# Shaping an antibody interface on a DNA repair methyltransferase

An arginine projecting from a helix was the most distinctive residue of this site on methylated-DNA--protein-cysteine methyltransferase from Chloroflexota. The starting antibody Fv surrounded it with acidic and hydrophobic side chains. All structures and binding effects described here were computed rather than measured, and may be mistaken.

Target: MGITFGTLTETPLGEISFYAGDNGLRRVAFTTLDVLKKTDDIEEIRPSLTGLETIGILLTELNEYLFGIRKSFSVKIDLTSIGEFQRQVLNMTAEIPYGQVRTYGELAKELGKPGASRAVGSALGSNPMPIVIPCHRVIGSDGGLRGYTDGIQTKAFLLSLEGHVVESGKVTKVLEH

Starting Fv: VH: QVQLQESGAEVMKPGASVKISCKATGYLIKYYDTEWVKQRPGHGLEWIGEIDPSSGETYYNEKFKGKATFTADTSSNTAYMQLSSLTSEDSAVYYCARDNFYFDYWGQGTTLTVSS VL: DIELTQSPATLSVTPGDSVSLSCRASQSVDNLLHWYQQKSHESPRLLIKYASDLESGIPSRFSGSGSGTDFTLSINSVETEDFGMYFCQQAFDYPVTFGGGTKLEIK

Here is the predicted structure of the unmutated complex.
Amino acid sequence: MGITFGTLTETPLGEISFYAGDNGLRRVAFTTLDVLKKTDDIEEIRPSLTGLETIGILLTELNEYLFGIRKSFSVKIDLTSIGEFQRQVLNMTAEIPYGQVRTYGELAKELGKPGASRAVGSALGSNPMPIVIPCHRVIGSDGGLRGYTDGIQTKAFLLSLEGHVVESGKVTKVLEH
Amino acid sequence: QVQLQESGAEVMKPGASVKISCKATGYLIKYYDTEWVKQRPGHGLEWIGEIDPSSGETYYNEKFKGKATFTADTSSNTAYMQLSSLTSEDSAVYYCARDNFYFDYWGQGTTLTVSS
Amino acid sequence: DIELTQSPATLSVTPGDSVSLSCRASQSVDNLLHWYQQKSHESPRLLIKYASDLESGIPSRFSGSGSGTDFTLSINSVETEDFGMYFCQQAFDYPVTFGGGTKLEIK
């Protein structure tokens, strides 16, 4: 399988590394490229032509997003190795617009499982492509940030970038949409 | 360095109540749910429930509704579990744990002995 | 409730042996299955998250595999510090449940 890697070495969130294959973007991580390759036990045996195109698009789009210019991503994502429940959660999360938030309970209700807020949280915690799939836009019913696999400070930064006010671990500003 | 420090071992009589504390250092509890787990001798781990310390919202395993009550104090960075109407079946080790979508840090455990 | 069945209940091995521990869920939990180690008189320690992701600081001789209902924890070349209890846990649905555990002991 062909794999192409990319990195943004100097962002407000530190180094962001990612890789794509023949079916699109597969991974985004808040780490260095060397660490990502080791953690995922993955290397480029051969380049992917689709992967090269995907990485080129993401380099532009992610940079534009982090500087406040871009509000949505066009890069193709690959969820083919993701389980059915997690895929449903990630797909719903991908539809949350820039500058908006949803609660874990709201997503659980939309799945027809109103008591499954915890399973929704767990599925989001294993999100392979943070930012591009905006799991940071999912919060507690009181506005609380809850856990974030890549750190609460990262979640707070992303929410603030999108125009939310985050105080004492909660989203406190009501946005008109 | 994340650490959860539980209150010390307790010996209680049937019918009493006990309150177990779980003090966190190295993180703020308002950002993570706190989980409670029971382990009886020779038995596995049994999830009691969880609390979101920022809202006070709780979720209990049905088996422990009316037995366990969770509270939290974000200003002291401490979560609490109260067990009421104690019986010999409540004799166990009780753990608190931090929920980060998996239980990545655990308290050292609180041994509760209920005897007449 | 999602029931997790671990097998075998006990594994007796000599250091240097390689072993596999099984966890079977009563319904699919996708990859929302985690593994914990508990040594005698200690609290549980996270080993593997999301079925296959090794926790930071855990030796590479540990690995996990599976998805859906069937999961395996593997230890390649058991060391003396590995003896103890191993529990799987699902975080897919309420209530959170654990398997009954597998005891890894010296032969």

Numbering is sequential along each chain, not by an antibody scheme. Binder residues are labelled heavy-chain or light-chain, and all others belong to the target.

Besides that arginine, Arg118, the site included a helical surface around Phe85 and Ser122 and a loop bearing Asp142, Arg146 and Gly147. Each design was made from, and compared with, the best one so far, called the reference.

## The helical surface and its surroundings

The first design combined heavy-chain Phe101Ala with light-chain Phe92Leu. The former ring had lain against Gly121, Ser122, Gly125, Gly147 and Tyr148, the latter against Phe85. Predicted binding was about the same, and the reference stayed. No reliable pose emerged to explain why losing both rings was tolerated.

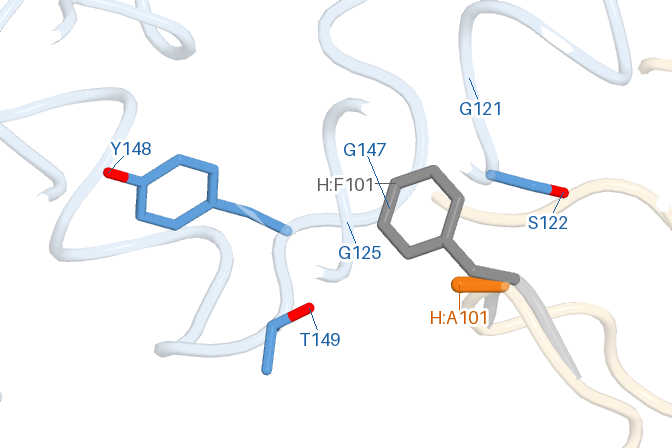
Heavy-chain Phe101Ala is overlaid on the earlier pose near Gly121, Ser122 and Tyr148, with the old side chain gray, the new one orange and target residues blue. These views use one predicted model apiece and draw its polar contacts as dashes; the text goes by what most predictions agree on, which may be fewer bonds.

Heavy-chain Glu50Leu and light-chain Tyr50Leu replaced, respectively, a salt-bridge partner of Arg118 and a ring resting on Gly125 and Ser126. The pair underperformed in silico. Its geometry was uncertain, and either the lost charge or the lost ring could have been responsible.

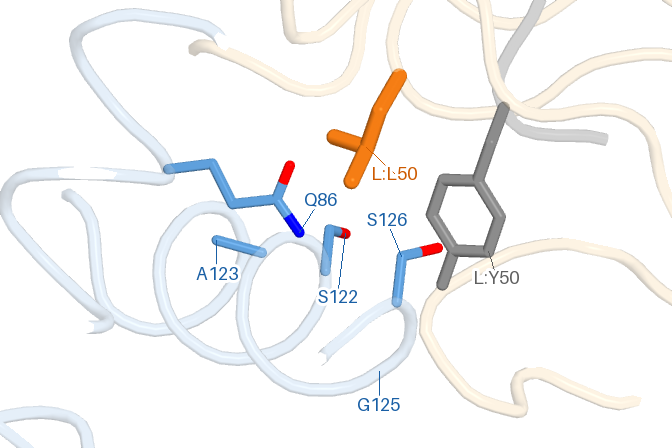
Light-chain Tyr50Leu is shown beside Ser122, Gly125 and Ser126.

## The edges of the site

Heavy-chain Ser54Arg exchanged a serine that hydrogen-bonded to Asp142. The modelled interaction held level, and the substitution was not kept. Arginine formed a salt bridge with the same aspartate, perhaps trading one polar contact for another of similar worth.

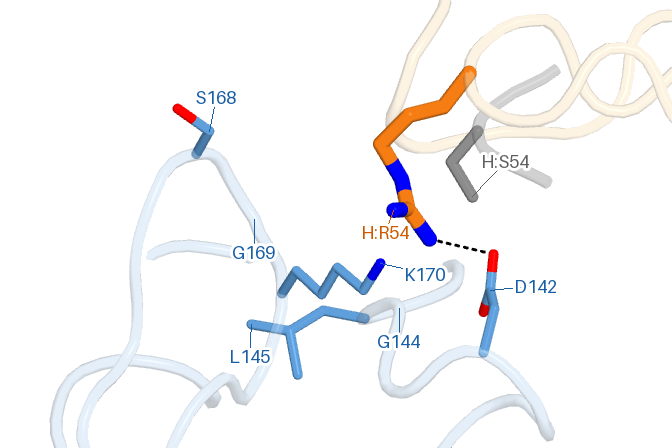
Heavy-chain Ser54Arg is shown with Asp142 and Lys170.

Light-chain Asp30Ser shortened a residue that touched Gly83 and Phe85 and hydrogen-bonded to the Gln86 backbone. This design was predicted to bind much like the reference, which remained. Serine only grazed Phe85 and Gln86, suggesting that the aspartate's contacts had contributed little.

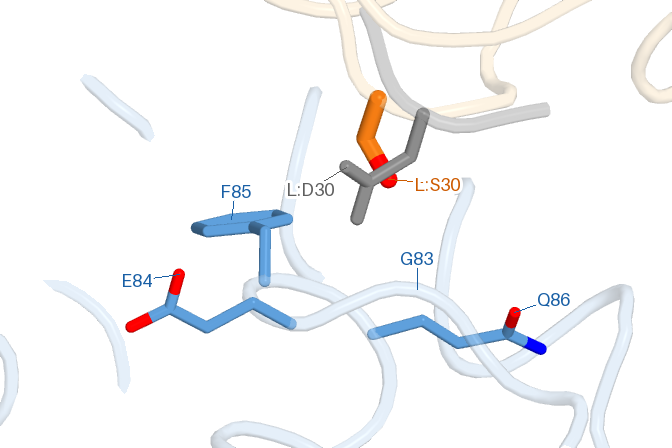
Light-chain Asp30Ser appears next to Gly83, Phe85 and Gln86.

Heavy-chain Lys30Asn, at a contact with Ser168, was paired with light-chain Val96Ile, at a contact with Arg118. The modelled interaction got stronger, and this design became the reference. Both new residues kept those partners. Elsewhere, heavy-chain Ser54 gained a backbone hydrogen bond to Lys170, while heavy-chain Glu35 lost its salt bridge to Arg118. The interface may have settled differently, but neither substitution could be credited alone.

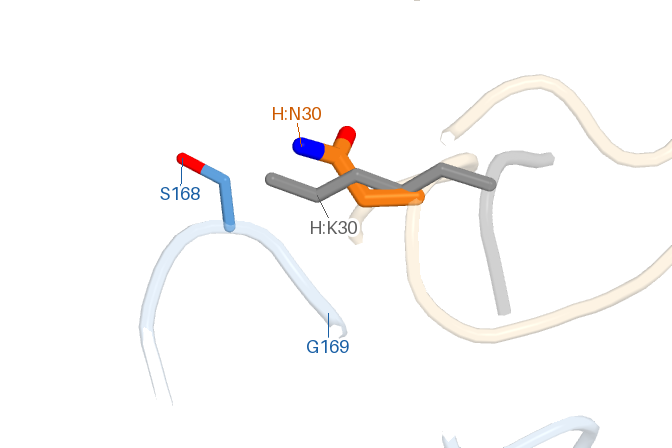
Heavy-chain Lys30Asn is shown near Ser168 and Gly169.

## Arg118 and the aromatic contacts

Heavy-chain Asp99Thr removed a carboxylate that paired with Arg118. The design was predicted to bind worse. Although no dependable structure was obtained, this single substitution suggested that the arginine needed a negative charge here.

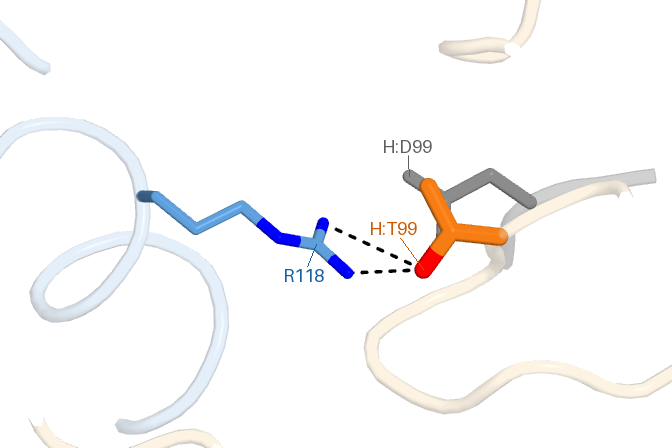
Heavy-chain Asp99Thr is shown with Arg118.

The next design joined heavy-chain Tyr32Phe/Asp99Arg/Phe103Leu to light-chain Tyr94Pro. The heavy-chain tyrosine had touched Gly147 and Ile152, while the others met Arg118 through a salt bridge, a glancing contact and packing, respectively. The modelled interaction weakened, and the pose was unresolved. Repulsion between the new arginine and Arg118 was one plausible cause among several.

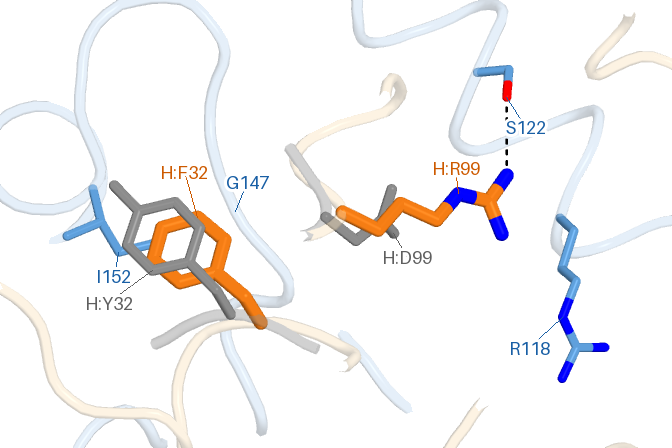
Heavy-chain Tyr32Phe/Asp99Arg is shown with Arg118, Gly147 and Ile152.

Heavy-chain Tyr31His/Ser54Arg altered a tyrosine that lay against Ile152 and Gly169 and shared a backbone hydrogen bond with Gly147, along with the serine contacting Lys170. It underperformed in silico and gave no trustworthy pose. Because the arginine had been tolerated earlier, the smaller, more polar histidine was the likelier cause, though the reference had since changed.

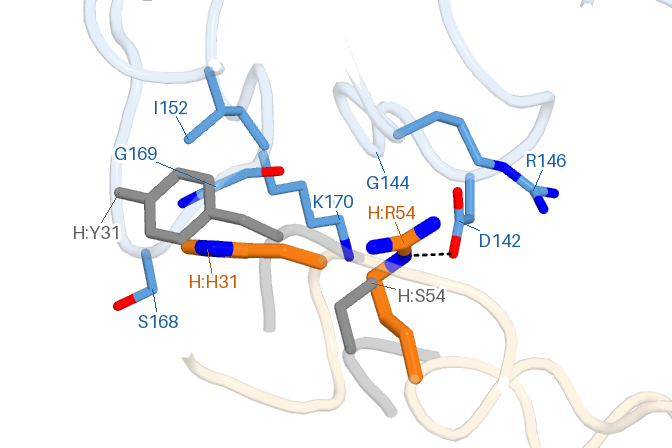
Heavy-chain Tyr31His/Ser54Arg appears among Asp142, Ile152, Gly169 and Lys170.

Heavy-chain Ser55Asp/Phe103His came with light-chain Asn31Ile/Phe92Tyr. In that order, the old residues had hydrogen-bonded to Asp142, brushed Arg118, brushed Gln86 and Ser126, and rested on Phe85 and Ala119. Predicted binding declined. An acid placed beside Asp142 may have been repelled, but without a reliable structure the cause stayed open.

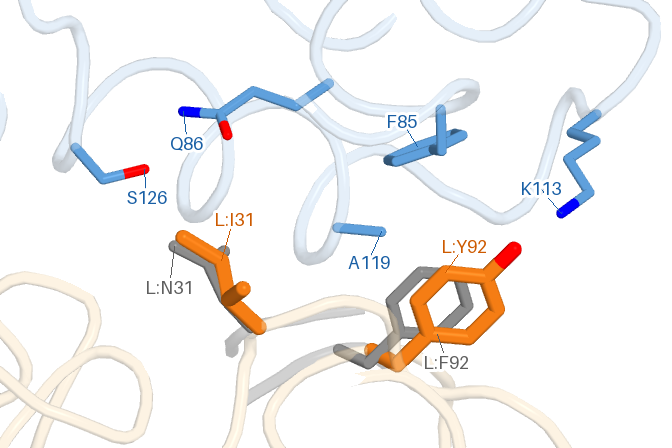
Light-chain Asn31Ile/Phe92Tyr is shown with Phe85, Gln86, Ala119 and Ser126.

## The patch between Phe85 and Ser122

Light-chain Leu32Phe enlarged a side chain that sat on Ala119 and Ser122. The design was predicted to bind far better and became the reference. The ring kept both contacts and also reached Phe85 and Ala123, probably covering this largely nonpolar patch more completely. Across the interface, heavy-chain Glu50 gained a salt bridge to Arg146, and heavy-chain Glu57 hydrogen-bonded to Ser141 while nearing the like-charged Asp142. Heavy-chain Phe101 lost contact with Ser122, and light-chain Asp30 lost its hydrogen bond to Gln86.

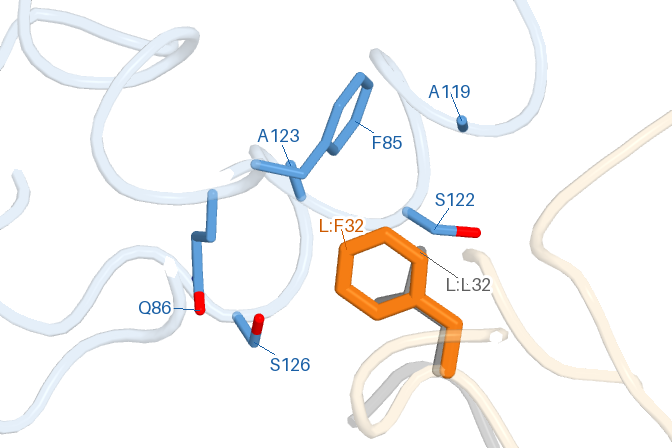
Light-chain Leu32Phe is shown with Phe85, Ala119, Ser122 and Ala123.

## Around Arg146 and Arg118

Heavy-chain Asn30Arg/Asp52Ser replaced an asparagine hydrogen-bonded to the Ser168 backbone and an aspartate salt-bridged to Arg146. The modelled interaction got much weaker. The new arginine still touched Ser168 but made no hydrogen bond, and serine scarcely reached Arg146. Packing against Ile152 and Lys170 was also lost. Poorer coverage of Arg146 probably mattered, although the two substitutions were not separated.

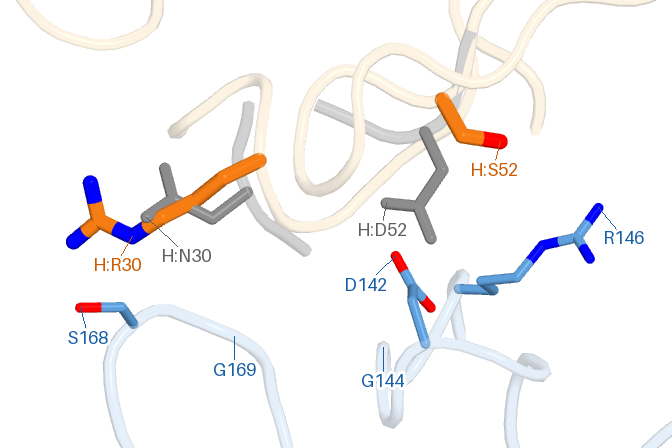
Heavy-chain Asn30Arg/Asp52Ser is shown near Arg146 and Ser168.

Light-chain Ile96Gln put an amide where a hydrocarbon had leaned on Arg118. It performed comparably in silico and was not adopted. Glutamine kept the packing and hydrogen-bonded to Arg118, but heavy-chain Glu50 lost its salt bridge to that residue, so the effects may have cancelled.

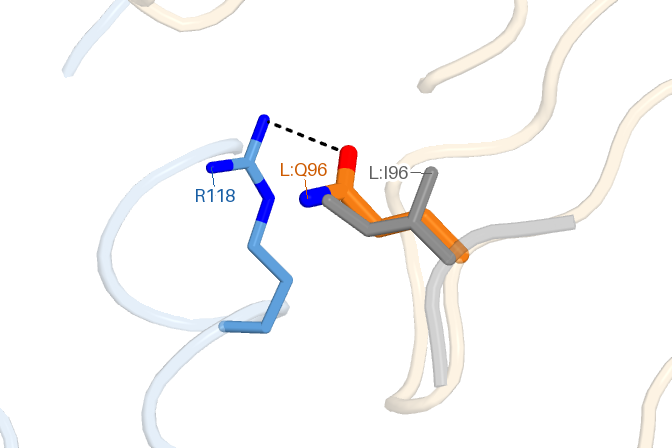
Light-chain Ile96Gln appears beside Arg118.

Heavy-chain Ser54Asn and light-chain Asn31Phe changed a serine whose backbone bonded to Lys170 and an asparagine that skimmed Gln86. Together they were predicted to bind worse. The new asparagine touched Lys170 without the hydrogen bond, and phenylalanine lay against Gln86 and Ser126. Heavy-chain Glu50 and Glu57 lost salt bridges to Arg146, which may have outweighed the added packing.

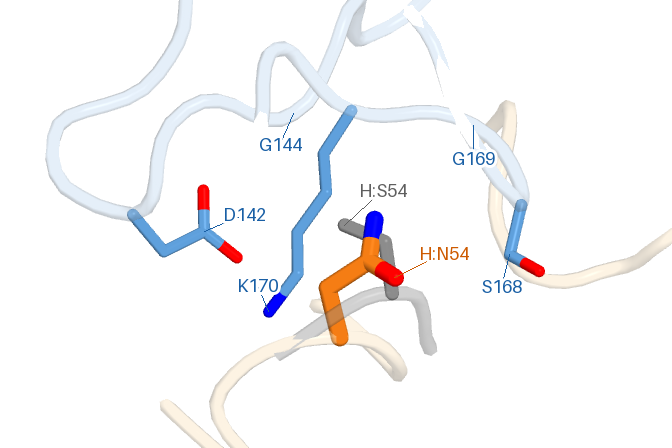
Heavy-chain Ser54Asn is shown with Asp142, Ser168 and Lys170.

Heavy-chain Asp52Tyr was combined with light-chain Asn31Arg/Asp53Glu/Tyr94Asp. The heavy-chain aspartate had paired with Arg146. In the light chain, the asparagine had grazed Gln86, the aspartate had no steady partner, and the tyrosine had rested on Arg118. This design outperformed the reference in silico and replaced it.

Heavy-chain Tyr52 lay against Gly144 and Arg146 and hydrogen-bonded to the backbones of Leu145, Arg146 and Gly169. Light-chain Asp94 formed a salt bridge with Arg118, while the other two new residues made no lasting target contact. Nearby, heavy-chain Ser54 took over from heavy-chain Asn30 in bonding to the Ser168 backbone, and heavy-chain Glu50 released Arg146. The tyrosine's fit and the new charge pair were the likeliest contributors, but their shares were unknown.

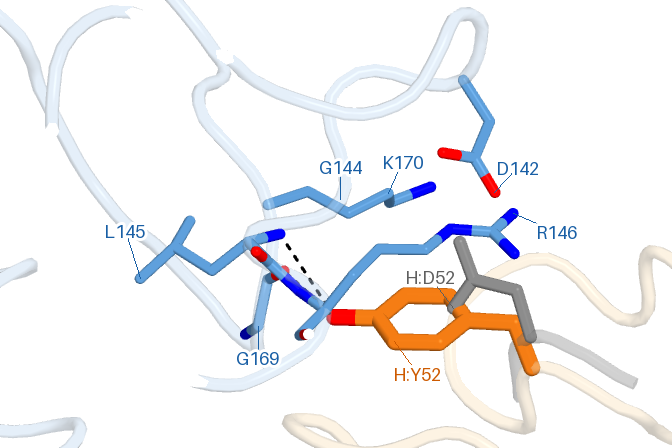
Heavy-chain Asp52Tyr is shown with Gly144, Leu145, Arg146 and Gly169.

## The glycine-rich surfaces and neighbouring arginines

Heavy-chain Tyr32Leu and light-chain Tyr50Arg replaced one ring lying on Gly147 and Ile152 and another on Ser122, Gly125 and Ser126. Predicted binding fell sharply. Leucine hardly reached Arg146 and Gly147, arginine retained only Ser126, and heavy-chain Tyr31 lost its backbone hydrogen bond to Gly147. Glycines expose flat stretches of backbone that probably suited aromatic rings, though either substitution could have dominated.

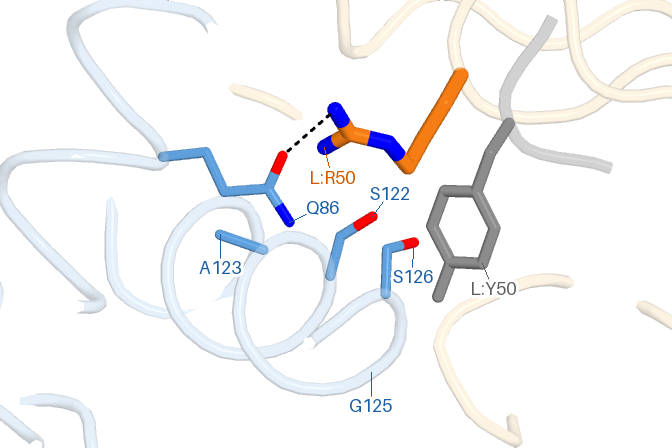
Light-chain Tyr50Arg appears with Ser122, Gly125 and Ser126.

Heavy-chain Tyr52Glu put an acid in place of the tyrosine that covered Gly144 and Arg146 and bonded to the nearby backbone. The modelled interaction became weaker. Glutamate formed a salt bridge with Arg146, but lacked the backbone hydrogen bonds and sat close to the negative Asp142. This isolated comparison suggested that the tyrosine's packing and hydrogen bonding were worth more here than a charge pair.

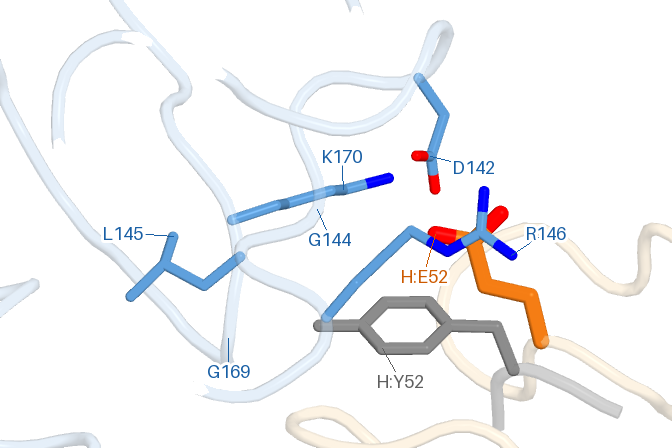
Heavy-chain Tyr52Glu is shown with Asp142, Gly144 and Arg146.

Light-chain Ile96Leu moved the branch point of a side chain touching Arg118. Predicted binding was essentially unchanged, and the reference was retained. Leucine made the same contact, implying that exact shape mattered little here.

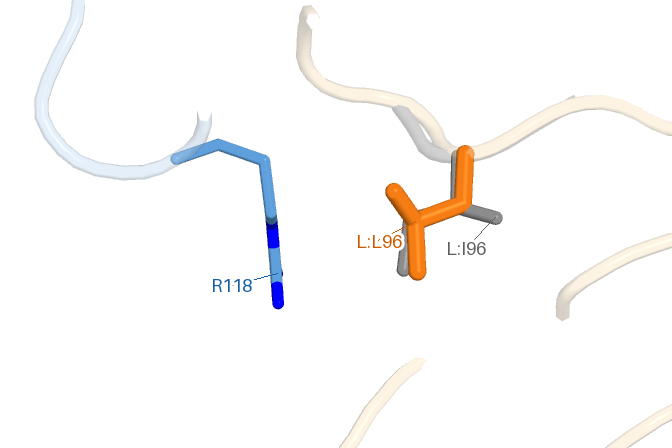
Light-chain Ile96Leu is shown against Arg118.

## The interface as a whole

The best design carried heavy-chain Lys30Asn/Asp52Tyr and light-chain Asn31Arg/Leu32Phe/Asp53Glu/Tyr94Asp/Val96Ile. It was predicted to bind far better than the starting Fv, with a confidently modelled interface.

Best design: VH: QVQLQESGAEVMKPGASVKISCKATGYLINYYDTEWVKQRPGHGLEWIGEIYPSSGETYYNEKFKGKATFTADTSSNTAYMQLSSLTSEDSAVYYCARDNFYFDYWGQGTTLTVSS VL: DIELTQSPATLSVTPGDSVSLSCRASQSVDRFLHWYQQKSHESPRLLIKYASELESGIPSRFSGSGSGTDFTLSINSVETEDFGMYFCQQAFDDPITFGGGTKLEIK

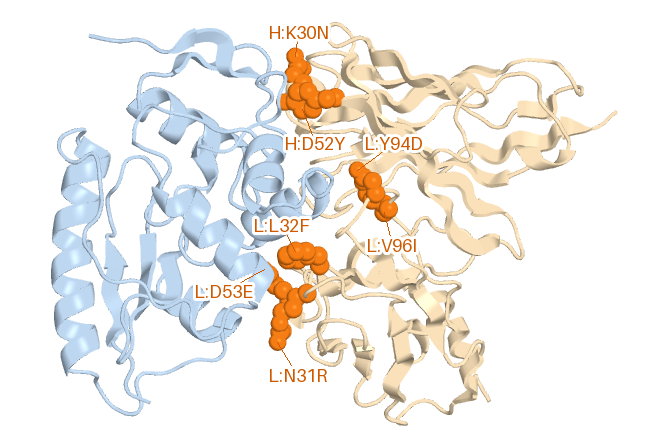
The whole complex is shown with the target pale blue, the binder pale orange and side chains that differ from the start as orange spheres.

The predictions favored acids around Arg118 and aromatic rings over the target's small residues. Single substitutions gave the clearest support to light-chain Phe32 between Phe85 and Ala123, heavy-chain Tyr52 along the Arg146 loop, and heavy-chain Asp99, although its salt bridge to Arg118 was not evident in the final model. There, heavy-chain Glu50 and light-chain Asp94 paired with Arg118, while heavy-chain Asp33 and Glu57 paired with Arg146. Combined substitutions argued less directly for tyrosines at heavy-chain positions 31 and 32 and light-chain position 50. Light-chain position 96 accepted isoleucine, leucine or glutamine.

The models disfavored removing the charge at heavy-chain position 99, replacing those tyrosines and, more tentatively, adding acids near Asp142. A new salt bridge or hydrogen bond did not by itself ensure better predicted binding, and the largest gain came from a ring that extended existing packing.